# Nanobody substitutions against a histidine phosphatase family protein

The target is a histidine phosphatase family protein from Peptoniphilaceae.

Target sequence: MKIYFIRHGEAEIYADDDFKRKLTTLGKKKLEESFKAFAKNLKDKRSFKIYSSPLERAKETAEILAKHLDSTYEVKDYLAGGRIKDILKTLDKDDNYIFVSHEPFISNWIYQLTGDMKIISRGSINLVEIDPKEFTE

Starting nanobody, numbered sequentially along its chain: QVQLVESGGGLVQAGGSLRLSCAASGFTFGDDIMAWFRRAPGKEREFVAAISLDEGWTTYTDSVKGRFTISRDHAKNTVSLQMNSLRPEDTAVYYCATVSPELKKEYWGQGTRVTVSA

Modelled complex:
């Protein structure tokens, strides 16, 4: 099973409501370039289920990704601070996943899955391969 | 050179409080994370809490949620862990760590010992 964790792209510094804080124009442009390249090299585009945090900057990131994968995304509230067990309950052994979320949750989830702390920059795409038998409940 | 230094450990009775501090030098806070881990005697190192330094989002392991609070101070280049309602099970060496995309490296402190007596 392949899981991609994506940290949302570069966002505006200020918003009256952090829930609605949006990507910058430059952040969107960088995502367009990187997600175009990612989609070109991804073999099984339609085998991936795309989930996003409910925050606007994550949804905007997921929307750009879904466009390049000719797919759609679904919002999951637990991607804004949920536990690893919420992610594990989502997993189906026949599917691959893309989760669009935030720091520090992505680093923590990757650490719990692999034992490694990874470098997680905005807009980065972070692959984790797992055996679903080891993690399904 | 990047260096993390923990302080604030010590001996405390159950129900008490301690405040750990992690002073960072050799870099300025940016889009990095800071985390606290602990190692109890005879156990593996476990995650305690983390904070994103730019957005201030936090996460905690279940056993400390509601008792521990992680916070940051950009002016002092420090991250703190306020530990309330301490239990003997919280006895461990506490380590701070960072992962820096700019530096492409993870860094660990040497640890500060916390002992909670019954």

All structures and changes in binding described here are computed predictions, not measurements.

## 1. Ile51 to Val

Q: In which direction does changing the binder's Ile51 to Val, in CDR2, shift affinity?

A: Neither; predicted affinity is about the same. Both side chains only graze target Pro104, so losing a methyl group probably matters little here. The starting design remains the template, meaning the best design so far, on which each mutant is built and against which it is judged.

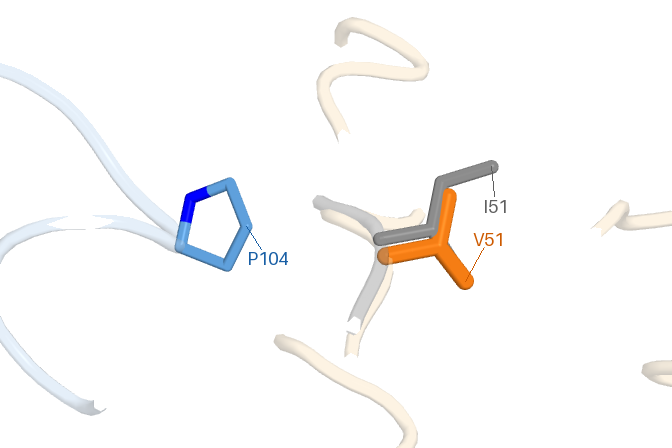
Ile51 to Val beside target Pro104, with the old side chain in gray, the new one in orange and the target in blue. Only one of the repeated predictions is pictured each time, with dashes for its possible hydrogen bonds; the text goes by what most predictions agree on, which may be fewer bonds.

## 2. Pro101 to Leu

Q: Should Pro101 to Leu, in CDR3, be a priority when choosing binders to make?

A: There is no particular reason; predicted binding is similar, and the template keeps proline. Proline rests against target Ile119, while leucine also reaches Ile120 and Ser121. The wider contact brings no evident benefit, possibly because binder Lys65 now lies near target Arg83, another positive charge.

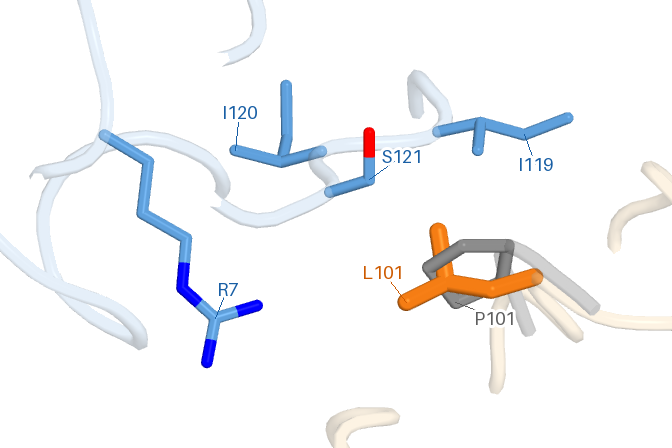
Pro101 to Leu, with target Ile119, Ile120 and Ser121.

## 3. Val99 to Phe

Q: Gain, loss or no change from Val99 to Phe in the binder's CDR3?

A: A large predicted gain, and this mutant becomes the template. Valine touches target Met117 and Ile119, whereas phenylalanine is modelled against Met117 alone. The contacts do not make the gain obvious, but a broad aromatic ring may cover this hydrophobic patch better, and such rings often pair well with methionine.

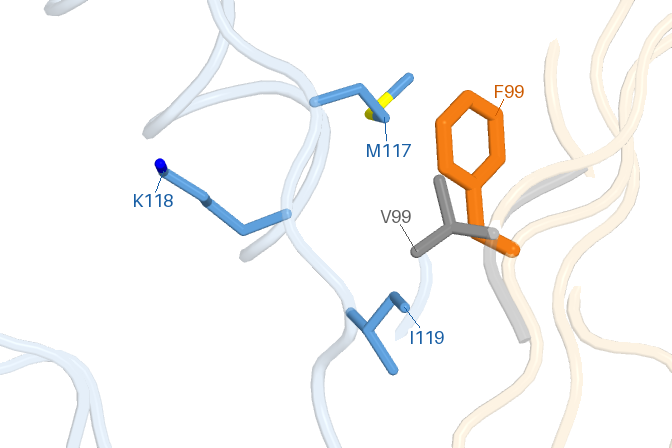
Val99 to Phe, with target Met117, Lys118 and Ile119.

## 4. Phe99 to Tyr

Q: Does the binder with Phe99 to Tyr retain, exceed or fall short of the template's binding?

A: It is predicted to fall far short. The ring trades target Met117 for Ile119, and binder Phe47, Trp57 and Pro101 lose touch with target Met117, Ala80 and Ser121, respectively. The added hydroxyl may be hard to accommodate on a nonpolar patch, unsettling the wider interface.

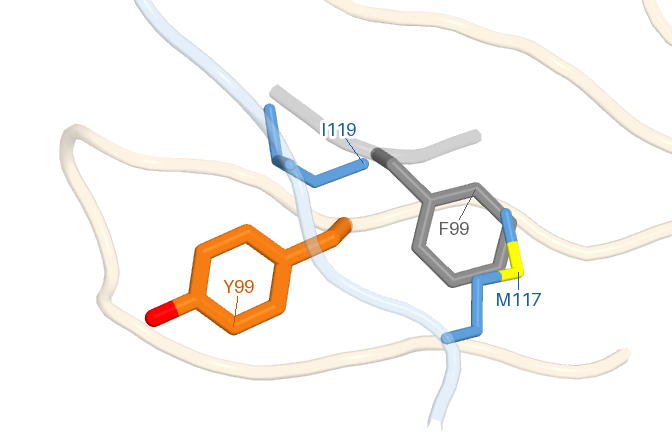
Phe99 to Tyr, with target Met117 and Ile119.

## 5. Ala50 to Phe

Q: Would the binder bind better or worse after Ala50 to Phe in CDR2?

A: Worse, according to the prediction. Alanine touches only target Pro104, and phenylalanine adds Asn108 and Met117. However, binder Asp31 loses its salt bridge to target Arg7, and binder Phe47 and Trp57 part from target Met117 and Ala80. The ring seems to make room for itself at the expense of other contacts.

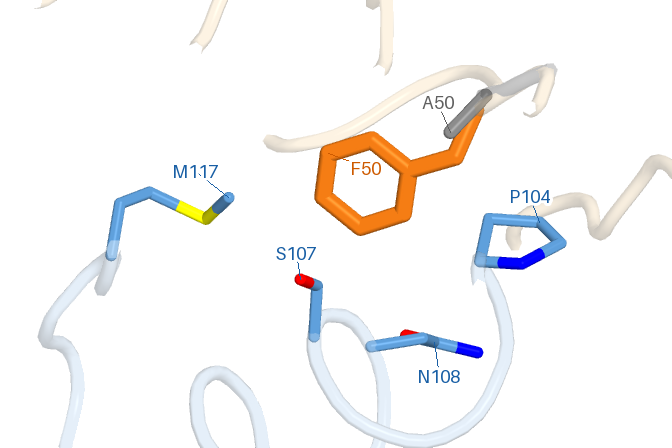
Ala50 to Phe, with target Pro104, Asn108 and Met117.

## 6. Pro101 to Gln

Q: Which way does affinity move when the binder's Pro101 changes to Gln?

A: Sharply downward, in the prediction. Glutamine keeps proline's contacts with target Ile119 and Ser121, and also touches Ile120 and hydrogen bonds to its backbone. Elsewhere, binder Asp31 settles against target Arg122 but loses its salt bridge to Arg7, and binder Glu55 approaches the similarly charged target Asp18. These electrostatic costs may outweigh the new bond.

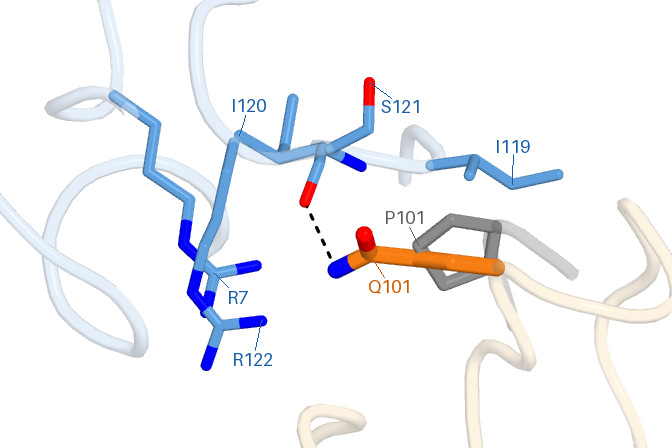
Pro101 to Gln, with target Arg7, Ile119, Ile120, Ser121 and Arg122.

## 7. Thr59 to Phe

Q: Does Thr59 to Phe, in the binder's CDR2, deserve priority?

A: No; predicted binding falls steeply. Threonine fits against target Pro104, Phe105 and Asn108 and hydrogen bonds to Asn108. Phenylalanine is much larger and has no hydroxyl to offer. The mutant cannot be placed reliably on the target, so crowding and a lost bond are only plausible explanations.

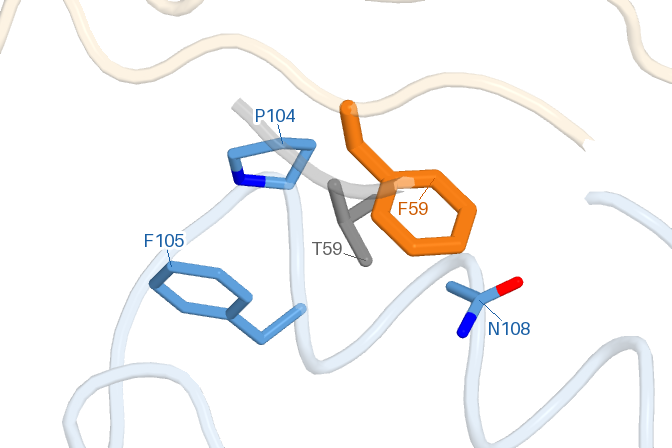
Thr59 to Phe, with target Pro104, Phe105 and Asn108.

## 8. Glu55 to Trp

Q: Is Glu55 to Trp, in the binder's CDR2, a gain, a loss or neither?

A: A large predicted loss. Glutamate forms salt bridges with target Arg21 and Arg57. Tryptophan lies against target Asp18 and Arg21, but it has no charge to pair with the arginines, and surface contact appears to be a poor replacement.

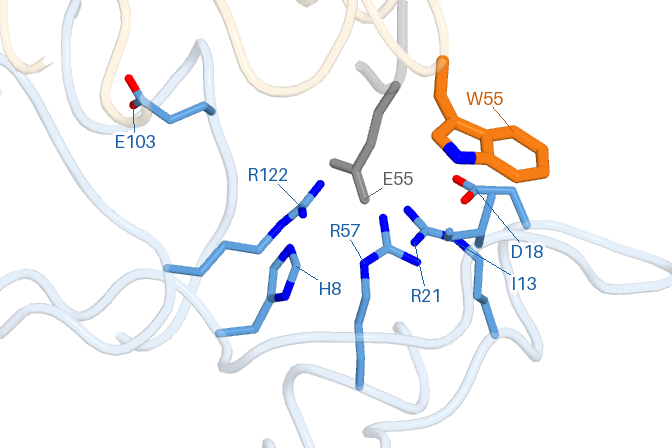
Glu55 to Trp, with target Asp18, Arg21 and Arg57.

## 9. Phe99 to Leu

Q: With Phe99 to Leu, does the binder match, surpass or trail the template?

A: It trails in predicted binding. Leucine keeps the contact with target Met117 and touches Ile119, but binder Phe47 loses Met117, and binder Thr59 loses its hydrogen bond to target Asn108. Taken with valine and tyrosine, this suggests that the position prefers a ring without a polar tip.

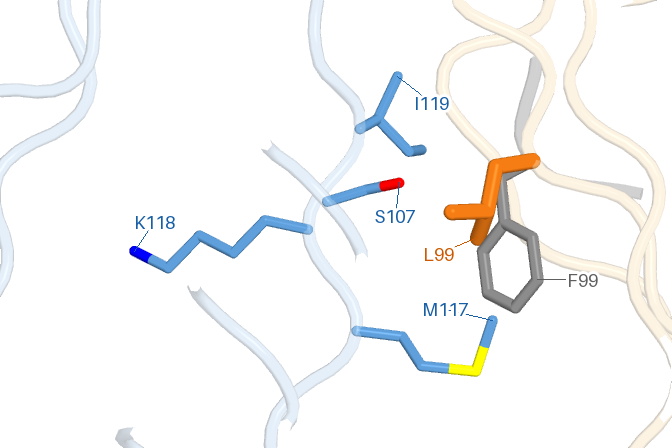
Phe99 to Leu, with target Met117 and Ile119.

## 10. Ile33 to Val

Q: Is binding better or worse after Ile33 to Val in the binder's CDR1?

A: Better, by prediction, and the template now carries Val33 along with Phe99. Both isoleucine and valine sit against target Glu103 and Pro104, so the contacts do not explain the improvement. Valine may simply fit more comfortably while staying branched and nonpolar.

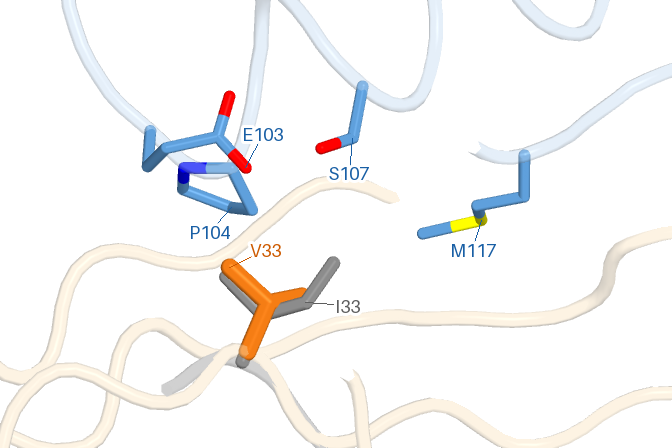
Ile33 to Val, with target Glu103 and Pro104.

## 11. Asp31 to Trp

Q: In which direction does Asp31 to Trp, in the binder's CDR1, shift affinity?

A: Downward; the computed drop is large. Aspartate forms salt bridges with target Arg7 and Arg122, while tryptophan finds no lasting contact. Binder Asp32 takes up both arginines, but binder Asp54 loses its bridge to Arg7. The rearranged charges apparently cannot make up for the original pairing.

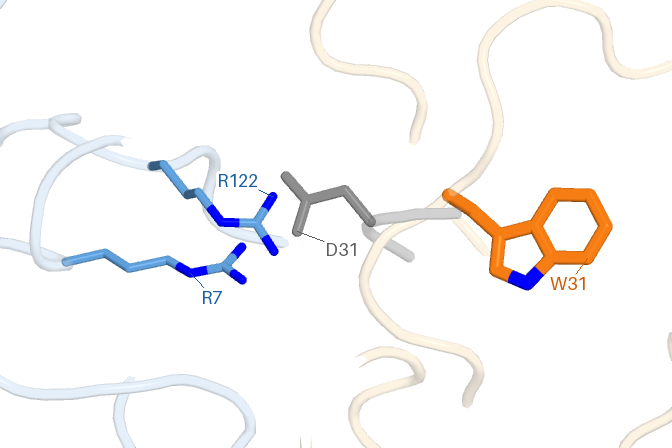
Asp31 to Trp, with target Arg7 and Arg122.

## 12. Val33 to Tyr

Q: Is a binder carrying Val33 to Tyr worth prioritizing?

A: No; it is expected to bind far more weakly. Valine nestles against target Glu103 and Pro104, whereas the tyrosine mutant yields no trustworthy bound structure. Since even isoleucine fares worse than valine, the space is probably too tight for an aromatic ring.

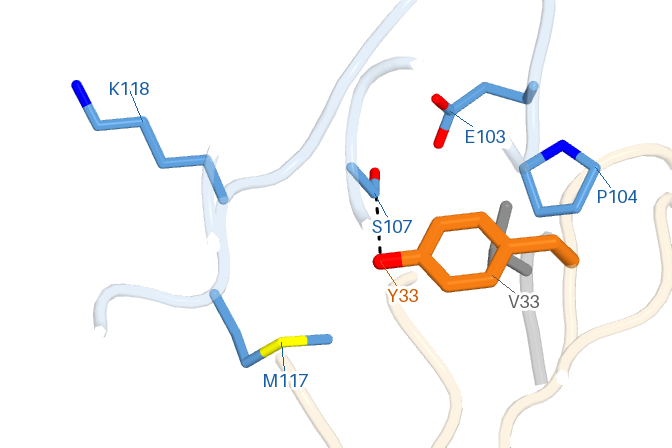
Val33 to Tyr, with target Glu103, Pro104 and Met117.

## 13. Thr59 to Tyr

Q: Gain, loss or no change from the binder substitution Thr59 to Tyr?

A: A large loss in modelled binding. Tyrosine holds no stable contact, giving up threonine's fit against target Pro104, Phe105 and Asn108 and its hydrogen bond to Asn108. The backbone hydrogen bond between binder Phe47 and target Tyr111 also disappears. A hydroxyl at the end of a bulky ring seems unable to stand in for threonine's.

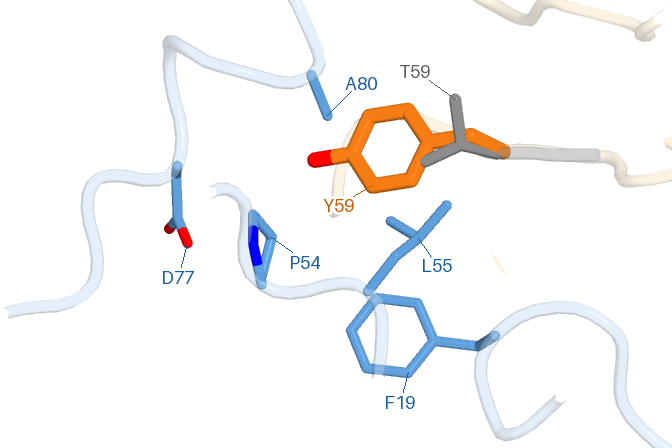
Thr59 to Tyr, with the old binder laid onto the new pose and target Phe19, Pro54, Leu55, Asp77 and Ala80 drawn.

## 14. Val33 to Thr

Q: Does the binder with Val33 to Thr retain, exceed or fall short of the template's binding?

A: It falls short in the prediction. Threonine hydrogen bonds to target Glu103 but loses valine's packing against Glu103 and Pro104. A new contact between binder Ala35 and target Met117 does not rescue it. Because valine and threonine are similar in shape, nonpolar character probably matters here as well as size.

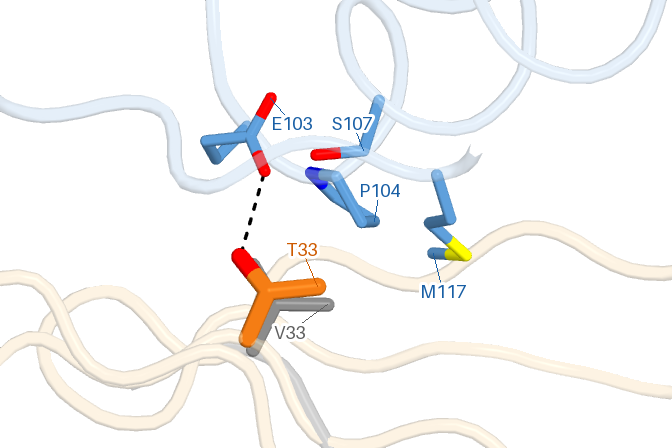
Val33 to Thr, with target Glu103, Pro104 and Met117.

## 15. Glu55 to Ala

Q: Would the binder fare better or worse with Glu55 to Ala?

A: Far worse in predicted binding. Alanine cannot form glutamate's salt bridges to target Arg21 and Arg57, and the mutant's position on the target is uncertain. Both a small and a large neutral residue do badly here, which points to the missing charge as the likely cause.

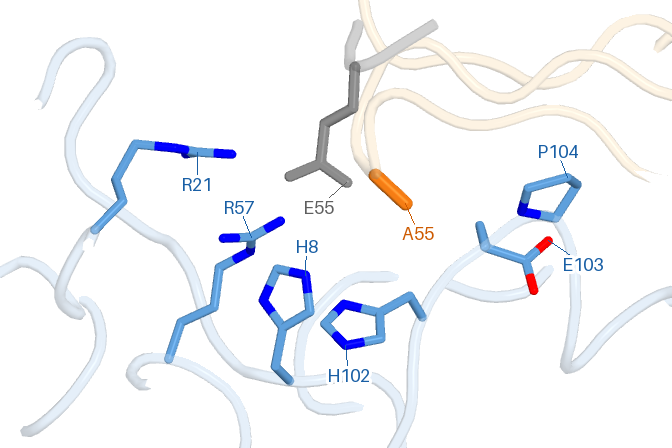
Glu55 to Ala, with the mutant laid onto the template's pose and target Arg21 and Arg57 drawn.

## 16. Asp54 to Tyr

Q: Which way does Asp54 to Tyr, in the binder's CDR2, move affinity?

A: Downward, and by a wide predicted margin. Aspartate forms salt bridges with target Arg7 and Arg122. Tyrosine instead leans on target Ile13 and hydrogen bonds to its backbone, which seems a poor trade for charge pairing with the arginines.

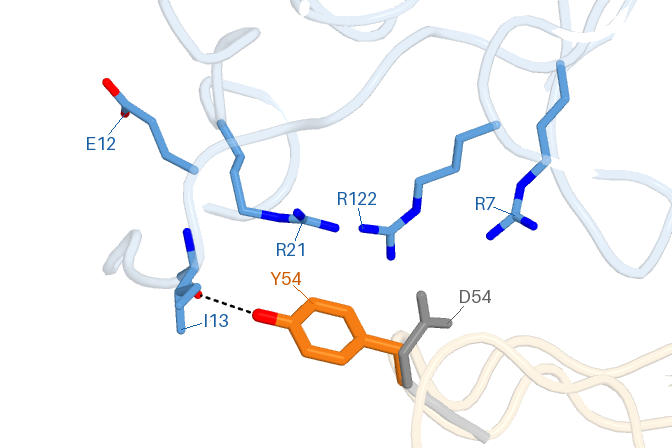
Asp54 to Tyr, with target Arg7, Ile13 and Arg122.

## 17. Ala50 to Arg

Q: Should a binder with Ala50 to Arg be among the first made?

A: No; computed binding is much weaker. Alanine's methyl group sits against target Pro104, and no dependable complex emerges with arginine. A long, charged side chain would probably be both cramped and poorly hydrated against the proline ring.

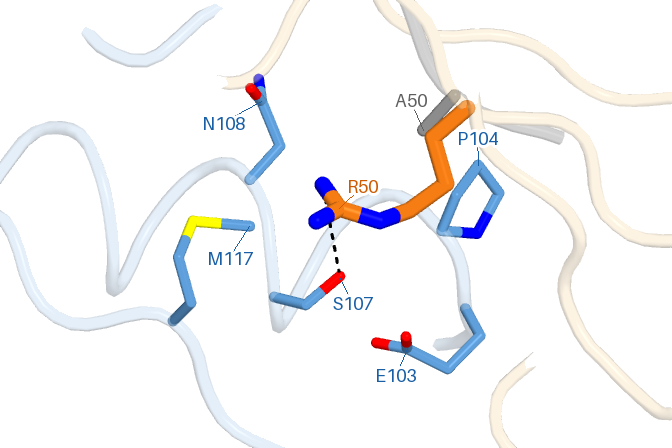
Ala50 to Arg, with target Glu103, Pro104 and Asn108.

## 18. Ala50 to Val

Q: Does changing the binder's Ala50 to Val bring a gain, a loss or no change?

A: A large predicted loss. Alanine touches target Pro104, but the valine mutant is modelled too uncertainly to assign contacts. Every larger residue tried here does worse, suggesting limited room, although size alone does not explain why valine suffers more than phenylalanine.

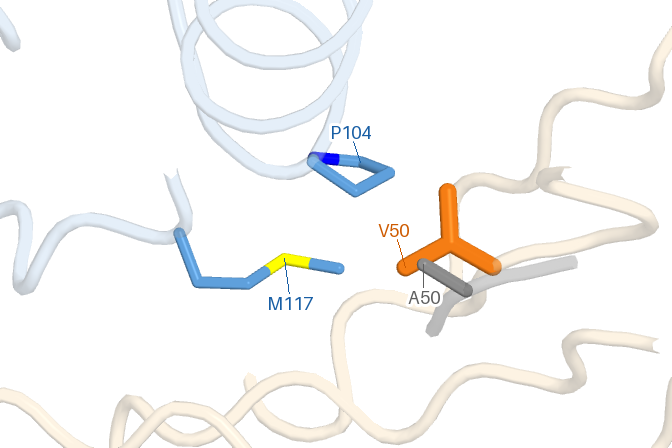
Ala50 to Val, with target Pro104 and Met117.

## The resulting design

The best design overall carries Ile33 to Val and Val99 to Phe. It is predicted to bind far better than the starting nanobody, and its interface is modelled with confidence.

Final sequence: QVQLVESGGGLVQAGGSLRLSCAASGFTFGDDVMAWFRRAPGKEREFVAAISLDEGWTTYTDSVKGRFTISRDHAKNTVSLQMNSLRPEDTAVYYCATFSPELKKEYWGQGTRVTVSA

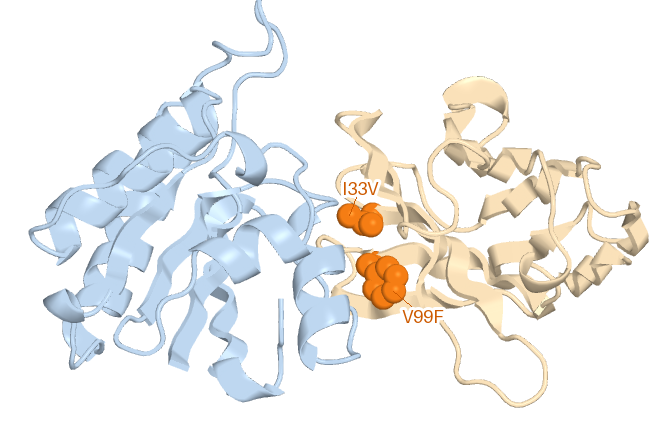
The whole final complex, with the target in pale blue, the binder in pale orange and the substituted Val33 and Phe99 side chains as orange spheres.

## What this target wants from a binder

The predictions favor acidic side chains facing the target's arginines. Binder Asp31 and Asp54 pair with target Arg7 and Arg122, and binder Glu55 pairs with target Arg21 and Arg57.

Against target Met117 and Ile119, they favor phenylalanine at binder position 99 over valine, leucine or tyrosine. Around target Pro104, they favor compact binder residues: nonpolar Val33, tiny Ala50, and Thr59 with its hydrogen bond to target Asn108. Binder position 51 accepts isoleucine or valine, and position 101 accepts proline or leucine. Binder Phe37 and Phe47 meet target Tyr111 and Met117, and binder Trp57 covers a patch including target Leu55 and Phe105, though no substitution tests these aromatic residues.

The predictions argue against removing the acidic groups, adding bulk at binder positions 33, 50 or 59, and introducing polar groups at 33, 99 or 101. They favor preserving the salt bridges and close nonpolar fit over adding contacts or hydrogen bonds that disturb them.